# Mutational analysis of a nanobody designed against a bacterial TOBE domain-containing protein

The target was a bacterial TOBE domain-containing protein.

Target sequence: MNILKGEIENIKVSGSLSLVHINVLKTRISAIVIDTPKTEPFLKIGNNIDVVFKETEVIIGKGIHHNISMQNKFIGNILSIESRDLLSKLVVNTSVGKITSIITTNAVKQLELEIGTEVTAMVKTNEIMLSE

Starting nanobody, numbered sequentially along the chain: DVQLVESGGGLVQPGGSLRLSCAASGFTLSDYIVGWFRQAPGKEREFIGAIIWVFGSTFYAVSVKGRFTISRDNSKNTLYLQMNSLRPEDTAVYYCAATTDLDFENEGNYLYWGQGTLVTVSS

Predicted complex (target, then binder):
Amino acid sequence: MNILKGEIENIKVSGSLSLVHINVLKTRISAIVIDTPKTEPFLKIGNNIDVVFKETEVIIGKGIHHNISMQNKFIGNILSIESRDLLSKLVVNTSVGKITSIITTNAVKQLELEIGTEVTAMVKTNEIMLSE
Amino acid sequence: DVQLVESGGGLVQPGGSLRLSCAASGFTLSDYIVGWFRQAPGKEREFIGAIIWVFGSTFYAVSVKGRFTISRDNSKNTLYLQMNSLRPEDTAVYYCAATTDLDFENEGNYLYWGQGTLVTVSS
Repeated sequence: MNILKGEIENIKVSGSLSLVHINVLKTRISAIVIDTPKTEPFLKIGNNIDVVFKETEVIIGKGIHHNISMQNKFIGNILSIESRDLLSKLVVNTSVGKITSIITTNAVKQLELEIGTEVTAMVKTNEIMLSE
Repeated sequence: DVQLVESGGGLVQPGGSLRLSCAASGFTLSDYIVGWFRQAPGKEREFIGAIIWVFGSTFYAVSVKGRFTISRDNSKNTLYLQMNSLRPEDTAVYYCAATTDLDFENEGNYLYWGQGTLVTVSS
């Protein structure tokens, strides 16, 4: 699990869904959750929370410019690559901290990823979990 | 002949501990993500945790995090589920399963399933 410490900046409620903006080291993270301030009292502007997402939900794009609908993008450099036959584990150093991604080894090869490669780590808004 | 077999289920008192095993035969677990699921009476089957075998990376549902621990033994081709601080709500049939899909919380992505082992948490 990737776990980032942040503070809730804004909450927009629509039905049973909330769009939550979280500040993590001066970077905005967006999460869509199936909860509201009425159903989950910890969803309150100013609260400190954990921003949690799985390593397998982190997409790696080579370079810094991507025309893609991902709202959460963290530009950084690859610190390490641990490759096995089918799967590879990457650690990316970003402005929000170290982010771990697990992708196919074939994707590492196709993108020619190496230690030091500049990449964008991306995660979908609906793949983010918030916890106290 | 590919098979997953769970064992170690039984009756345990609330607050107790139990260790489940899942042994694979006919294939090696090293190529898979191996998960634990459970189904309580009258409820849908739920994801409780998984391990990416090759890295040993573990993932847990919120309902069991901090109480359950997944481990593996490569030499025995066996997955374990250590369950601590058991509650009546943990009463279920526990299943192990194997997938190659990175979307491993989705039970529909699992290729091989065990028969299940019953855990009853009762006074």

All structures and outcomes were computed, each effect coming from a comparison of predicted interfaces and not from measurement.

(1) The first candidate carried Ser57→Ile in the binder's CDR2, where the serine had only grazed target Lys89 and Ile102. It was predicted to bind far better than the starting design. The isoleucine lightly touched the same residues and reached target Glu55, which binder Phe59 no longer contacted. A larger nonpolar side chain probably suited Ile102 and the hydrocarbon stem of Lys89, although such light contacts hardly explained the size of the gain. Ile57 was carried forward.

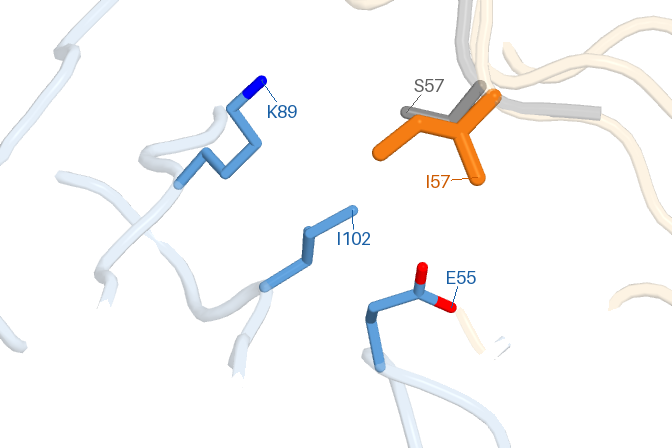
Ser57→Ile beside target Glu55, Lys89 and Ile102, with the old side chain gray, the new one orange and target residues blue. These views use one predicted model apiece and draw its polar contacts as dashes; only those that persist from model to model count as bonds in the text.

(2) Phe59→Val removed a CDR2 ring that lay against target Met1 and Lys54. The calculation strongly disfavored this candidate relative to the best design so far. No reliable binding arrangement emerged, so new contacts could not be assigned, but valine may have been too short to cover the methionine and the lysine stem.

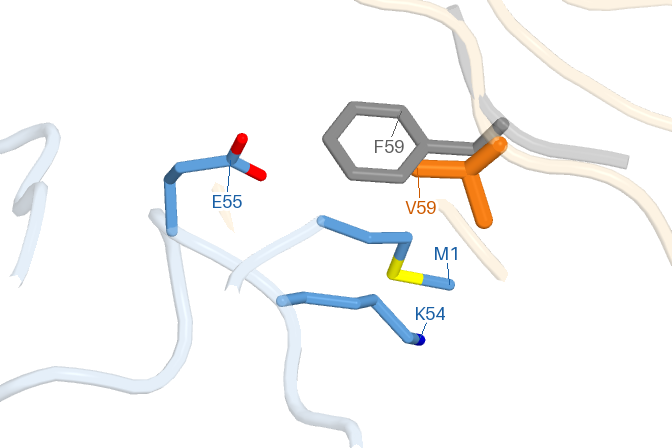
Phe59→Val with target Met1, Lys54 and Glu55.

(3) Phe59→Met/Phe104→Ile replaced the same ring, beside target Met1 and Lys54, together with a CDR3 ring resting on target Lys54 and Thr56. The pair was favored by the calculation and became the best design so far. Met59 kept the old contacts and added target Thr56, while Ile104 only brushed its neighbors. Binder Ile57 also settled more closely against target Glu55, Lys89 and Ile102. A flexible methionine may have let CDR2 seat better, but the contributions of the two mutations could not be separated.

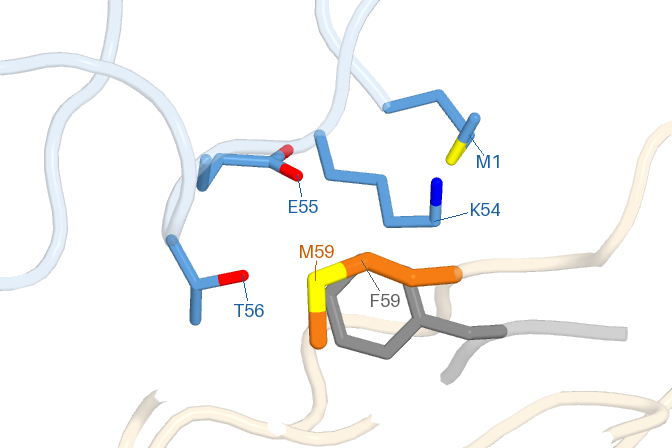
Phe59→Met with target Met1, Lys54, Glu55 and Thr56.

(4) Val54→Asp/Phe55→Tyr altered adjacent CDR2 residues. The valine leaned on target Arg84, and the phenylalanine lay among target Glu82, Arg84, Leu87, Ser88, Lys89 and Ile102. This candidate was predicted to bind far worse. Tyr55 retained the ring's contacts and added hydrogen bonds to the target backbone at Glu82, Arg84 and Leu87, whereas Asp54 touched Arg84 without forming a salt bridge. The cost of stripping water from either new polar group may have outweighed the added bonds.

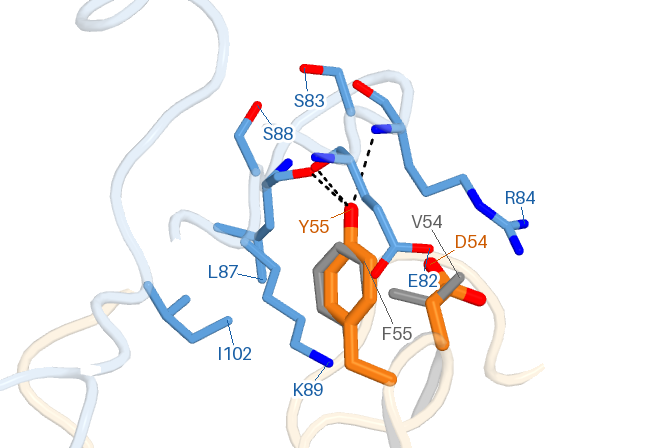
Val54→Asp/Phe55→Tyr among target Glu82, Arg84, Leu87, Ser88, Lys89 and Ile102.

(5) Phe55→Glu/Glu105→Tyr exchanged the ring in that same target pocket and a CDR3 glutamate that formed a salt bridge with target Lys54. The calculation disfavored the combination by a wide margin, and the binder could not be placed with confidence. Putting a charge near target Glu82 in place of a ring, losing the salt bridge, or both could have been responsible.

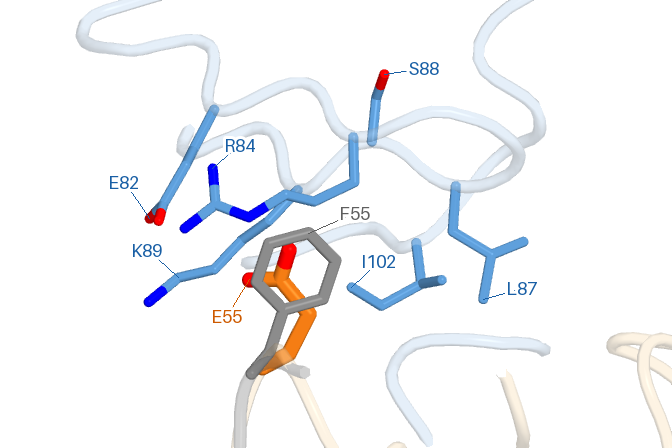
Phe55→Glu laid onto the earlier design's pose, with target Glu82, Arg84, Leu87, Ser88, Lys89 and Ile102.

(6) Thr58→Phe/Met59→Trp changed a CDR2 threonine whose backbone was hydrogen-bonded to that of target Met1, and the methionine lying across target Met1, Lys54 and Thr56. The result was predicted to bind much worse. Trp59 preserved the methionine's contacts and hydrogen-bonded to target Glu55, but Phe58 made no lasting contact, and binder Ile57 slipped off target Lys89. The added bulk probably displaced this stretch of CDR2 and broke the backbone pairing.

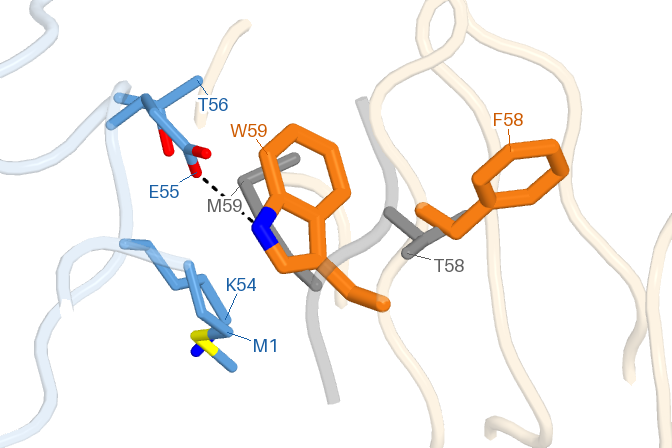
Thr58→Phe/Met59→Trp with target Met1, Lys54, Glu55 and Thr56.

(7) In Ile52→Asn/Ile57→Val, both of the original CDR2 isoleucines had contacted target Ile102, and Ile57 also met target Glu55 and Lys89. This candidate was heavily disfavored by the calculation. Its placement on the target was too uncertain to interpret, though making one side chain polar and shortening the other plausibly weakened the nonpolar cover over Ile102.

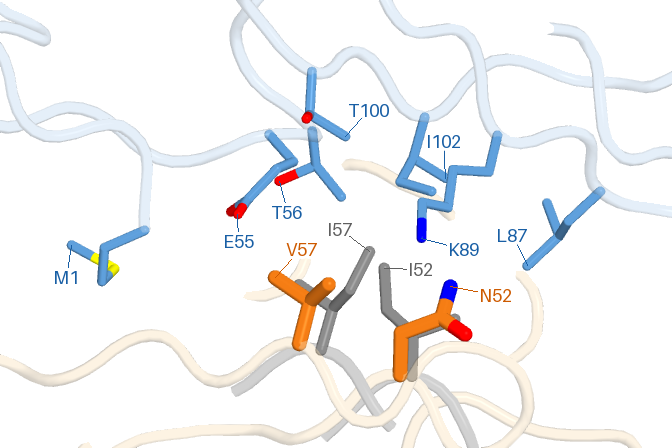
Ile52→Asn/Ile57→Val laid onto the earlier design's pose, with target residues including Glu55, Leu87, Lys89 and Ile102.

(8) Ser30→Asp/Ile52→Val changed a CDR1 serine with no consistent target contact and the CDR2 isoleucine against target Ile102. It was predicted to bind better, and both mutations joined the best design so far. Asp30 likewise found no stable partner, and Val52 only skimmed target Leu87 and Ile102. Binder Asp31 gained contact with target Leu86, while binder Leu102 left target Leu87 and binder Glu105 lay less closely against target Lys54, keeping its salt bridge. The loops may have resettled around the smaller valine, but the contacts did not clearly explain the gain or assign it to either mutation.

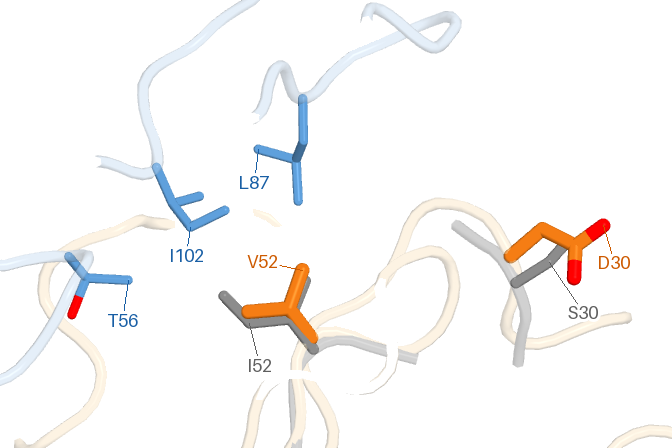
Ser30→Asp/Ile52→Val with target Thr56, Leu87 and Ile102.

(9) Ile57→Glu/Met59→Tyr replaced the isoleucine against target Glu55, Lys89 and Ile102 and the methionine against target Met1, Lys54 and Thr56. The calculation disfavored it. Glu57 formed a salt bridge with Lys89 but sat near the like charge of target Glu55, to which Tyr59 made a hydrogen bond. Binder Thr58 lost its backbone bond, and binder Ile33 and Val62 parted from target Leu87 and Met129, respectively. The new polar interactions apparently did not repay the repulsion and these losses.

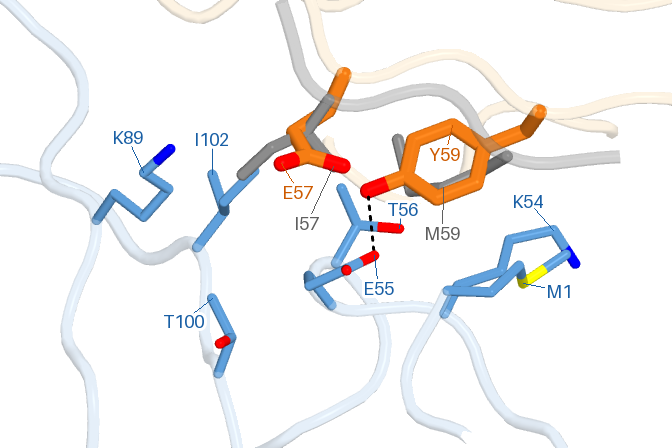
Ile57→Glu/Met59→Tyr with target Met1, Lys54, Glu55, Thr56, Lys89 and Ile102.

(10) In CDR3, Leu102→Phe/Glu105→Leu changed a leucine resting on target Ile102 and Ile103, and the glutamate that paired with target Lys54 while lying near target Glu57. The candidate was predicted to bind far worse. Phe102 spread further, onto target Thr56, Leu87 and Thr104, but binder Ile33 lost Leu87 and binder Leu105 scarcely reached Lys54. Loss of the salt bridge was a plausible cause, as was crowding by the larger ring.

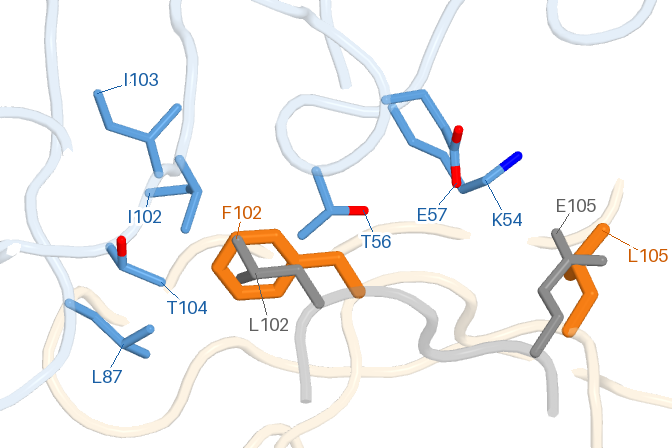
Leu102→Phe/Glu105→Leu with target Lys54, Thr56, Glu57, Leu87, Ile102, Ile103 and Thr104.

(11) Ile57→Thr/Met59→Phe again changed the CDR2 residues covering target Glu55, Lys89 and Ile102 and target Met1, Lys54 and Thr56, respectively. It was strongly disfavored by the calculation. Phe59 matched the methionine's contacts, but Thr57 retained only Ile102. Binder Phe55 lost touch with Ile102, and the backbone bond of binder Thr58 disappeared. A poorer fit for a small polar residue at position 57 would agree with the first candidate, although the ring at 59 may have contributed.

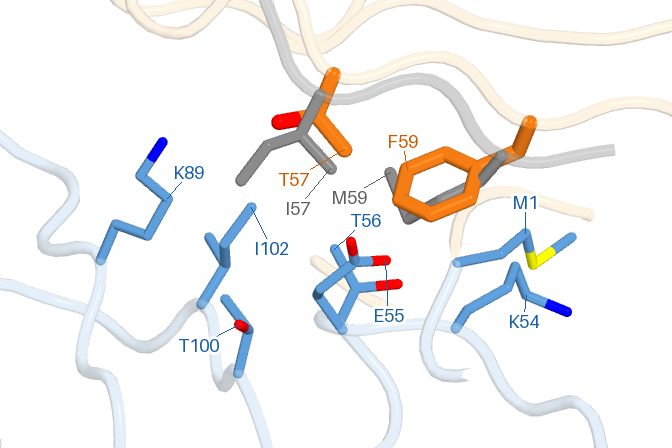
Ile57→Thr/Met59→Phe with target Met1, Lys54, Glu55, Thr56, Lys89 and Ile102.

(12) The single mutation Phe55→Leu replaced the ring surrounded by target Glu82, Arg84, Leu87, Ser88, Lys89 and Ile102. Predicted binding was far worse. Leucine still met Glu82, Arg84 and Lys89, but no longer Leu87, Ser88 or Ile102. With no second mutation involved, this suggested that nonpolar character was not enough and that the pocket needed the reach and flat shape of the phenyl ring.

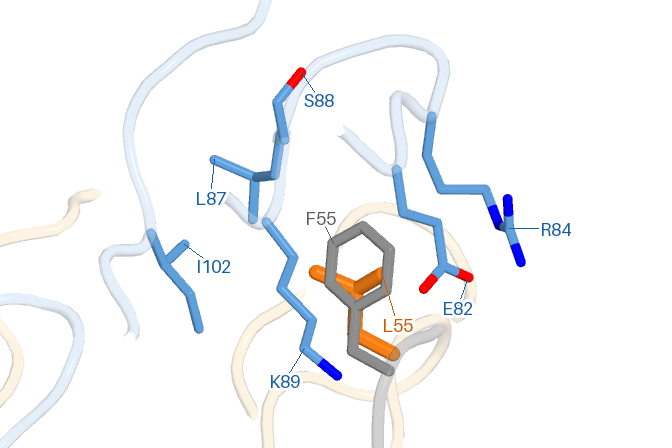
Phe55→Leu among target Glu82, Arg84, Leu87, Ser88, Lys89 and Ile102.

(13) Met59→Ser/Leu102→Tyr altered the CDR2 contact with target Met1, Lys54 and Thr56 and the CDR3 contact with target Ile102 and Ile103. The calculation strongly disfavored the pair and yielded no dependable model of the complex. Serine may have been too short at position 59, as valine had seemed to be, but the bulkier, more polar tyrosine could also have been at fault.

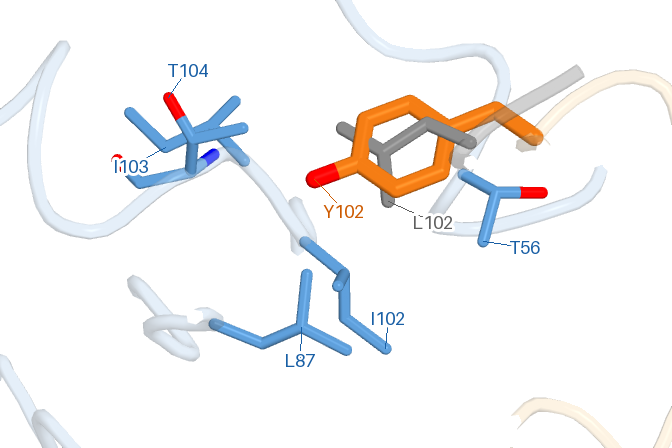
Leu102→Tyr with target Thr56, Leu87, Ile102, Ile103 and Thr104.

(14) Ile104→His changed a CDR3 residue in only glancing contact with target Lys54 and Thr56. This candidate was predicted to bind worse. The histidine lay against Thr56 and hydrogen-bonded to it, while target Leu87 exchanged its contact with binder Ile33 for one with binder Leu102. The new bond may not have compensated for partly burying a polar ring, though the contacts offered no clear explanation.

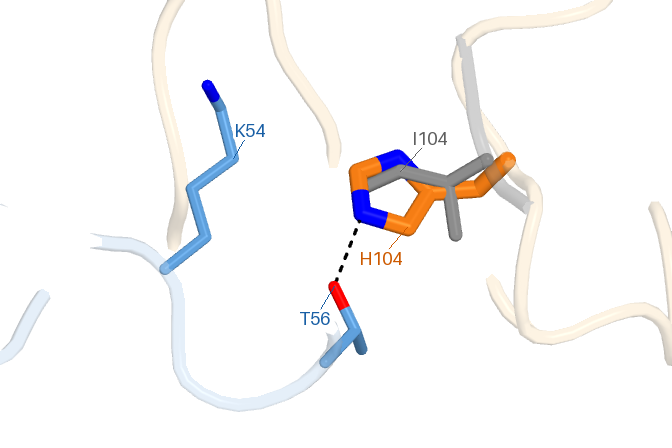
Ile104→His with target Lys54 and Thr56.

(15) Asp31→Arg/Phe55→Arg replaced a CDR1 aspartate that touched target Leu86 near the like-charged target Asp85, and the ring in the pocket around target Leu87. It was disfavored by a large margin in the calculation, and no trustworthy pose was obtained. Although Arg31 might have complemented Asp85, Arg55 would have brought positive charge beside target Arg84 and Lys89, which seemed the likelier source of the loss.

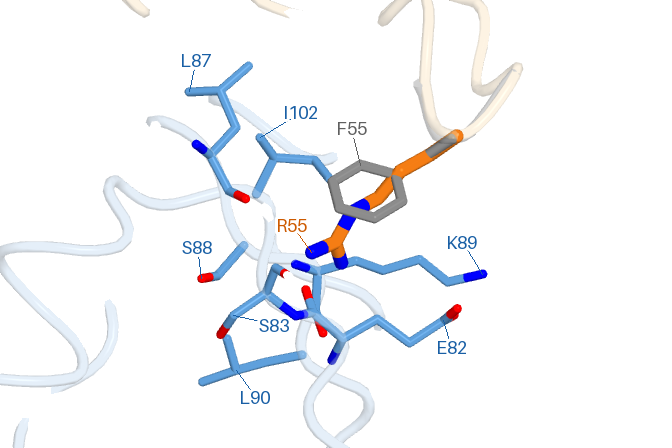
Phe55→Arg laid onto the earlier design's pose, with target residues including Glu82, Leu87, Ser88, Lys89 and Ile102.

(16) Asp31→Asn/Met59→Phe neutralized the aspartate beside target Asp85 and Leu86 and replaced the methionine on target Met1, Lys54 and Thr56. The candidate was predicted to bind worse than the best design so far. Asn31 hydrogen-bonded to Asp85, and Phe59 kept the methionine's partners. However, binder Ile33, Phe55 and Ile57 lost contact with target Leu87, Ile102 and Glu55, respectively, and binder Asp103 approached the like charge of target Glu57. These wider shifts probably outweighed the local gain.

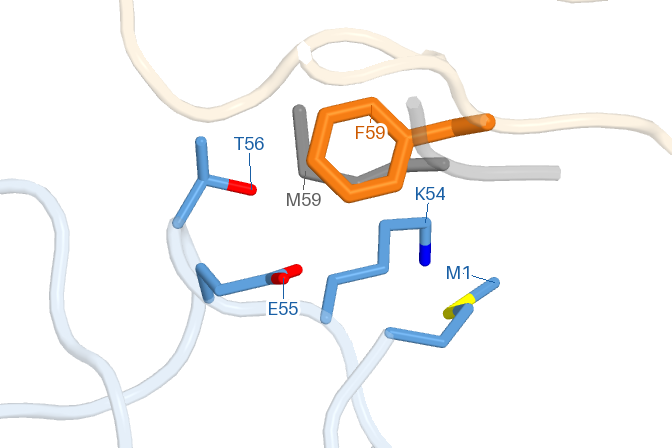
Met59→Phe with target Met1, Lys54, Glu55 and Thr56.

The best design overall was candidate 8, which carried Ser30→Asp/Ile52→Val/Ser57→Ile/Phe59→Met/Phe104→Ile. It was predicted to bind far better than the starting nanobody, and its interface was modelled with confidence.

Its sequence was: DVQLVESGGGLVQPGGSLRLSCAASGFTLDDYIVGWFRQAPGKEREFIGAIVWVFGITMYAVSVKGRFTISRDNSKNTLYLQMNSLRPEDTAVYYCAATTDLDIENEGNYLYWGQGTLVTVSS

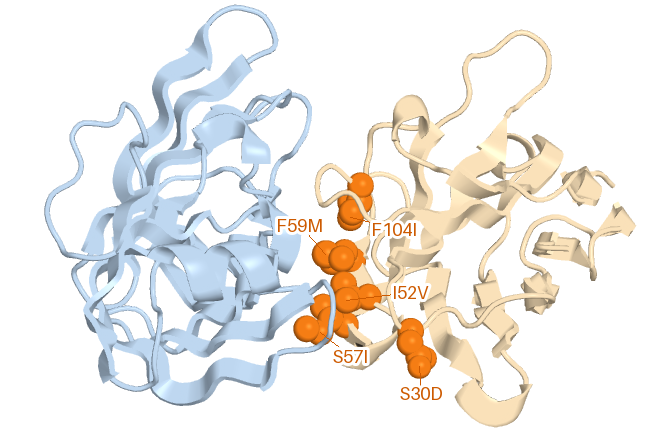
The whole final complex, with the target pale blue, the binder pale orange and the side chains that differ from the start as orange spheres.

The predictions favored a binder anchored by nonpolar CDR2 side chains. The clearest preferences were for phenylalanine at position 55, filling the pocket around target Leu87, and isoleucine at 57, against target Glu55, Lys89 and Ile102. Position 59 appeared to need enough length to cover target Met1 and Lys54. Methionine there was favored together with isoleucine at 104, which was itself preferred to histidine, and valine at 52 was favored together with aspartate at 30. The best model also kept the backbone bond from binder Thr58 to target Met1, binder Leu102 against target Ile102 and Ile103, and the salt bridge from binder Glu105 to target Lys54.

The predictions argued against replacing binder Phe55 or placing a short residue at 59. On the weaker evidence of paired mutations, they also disfavored polar residues at 52, 54 and 57, aromatic rings at 58 and 102 or in place of Met59, and removal of Glu105. New hydrogen bonds and a new salt bridge appeared in candidates predicted to bind worse, so at this site a close nonpolar fit seemed to matter more than added polar contacts.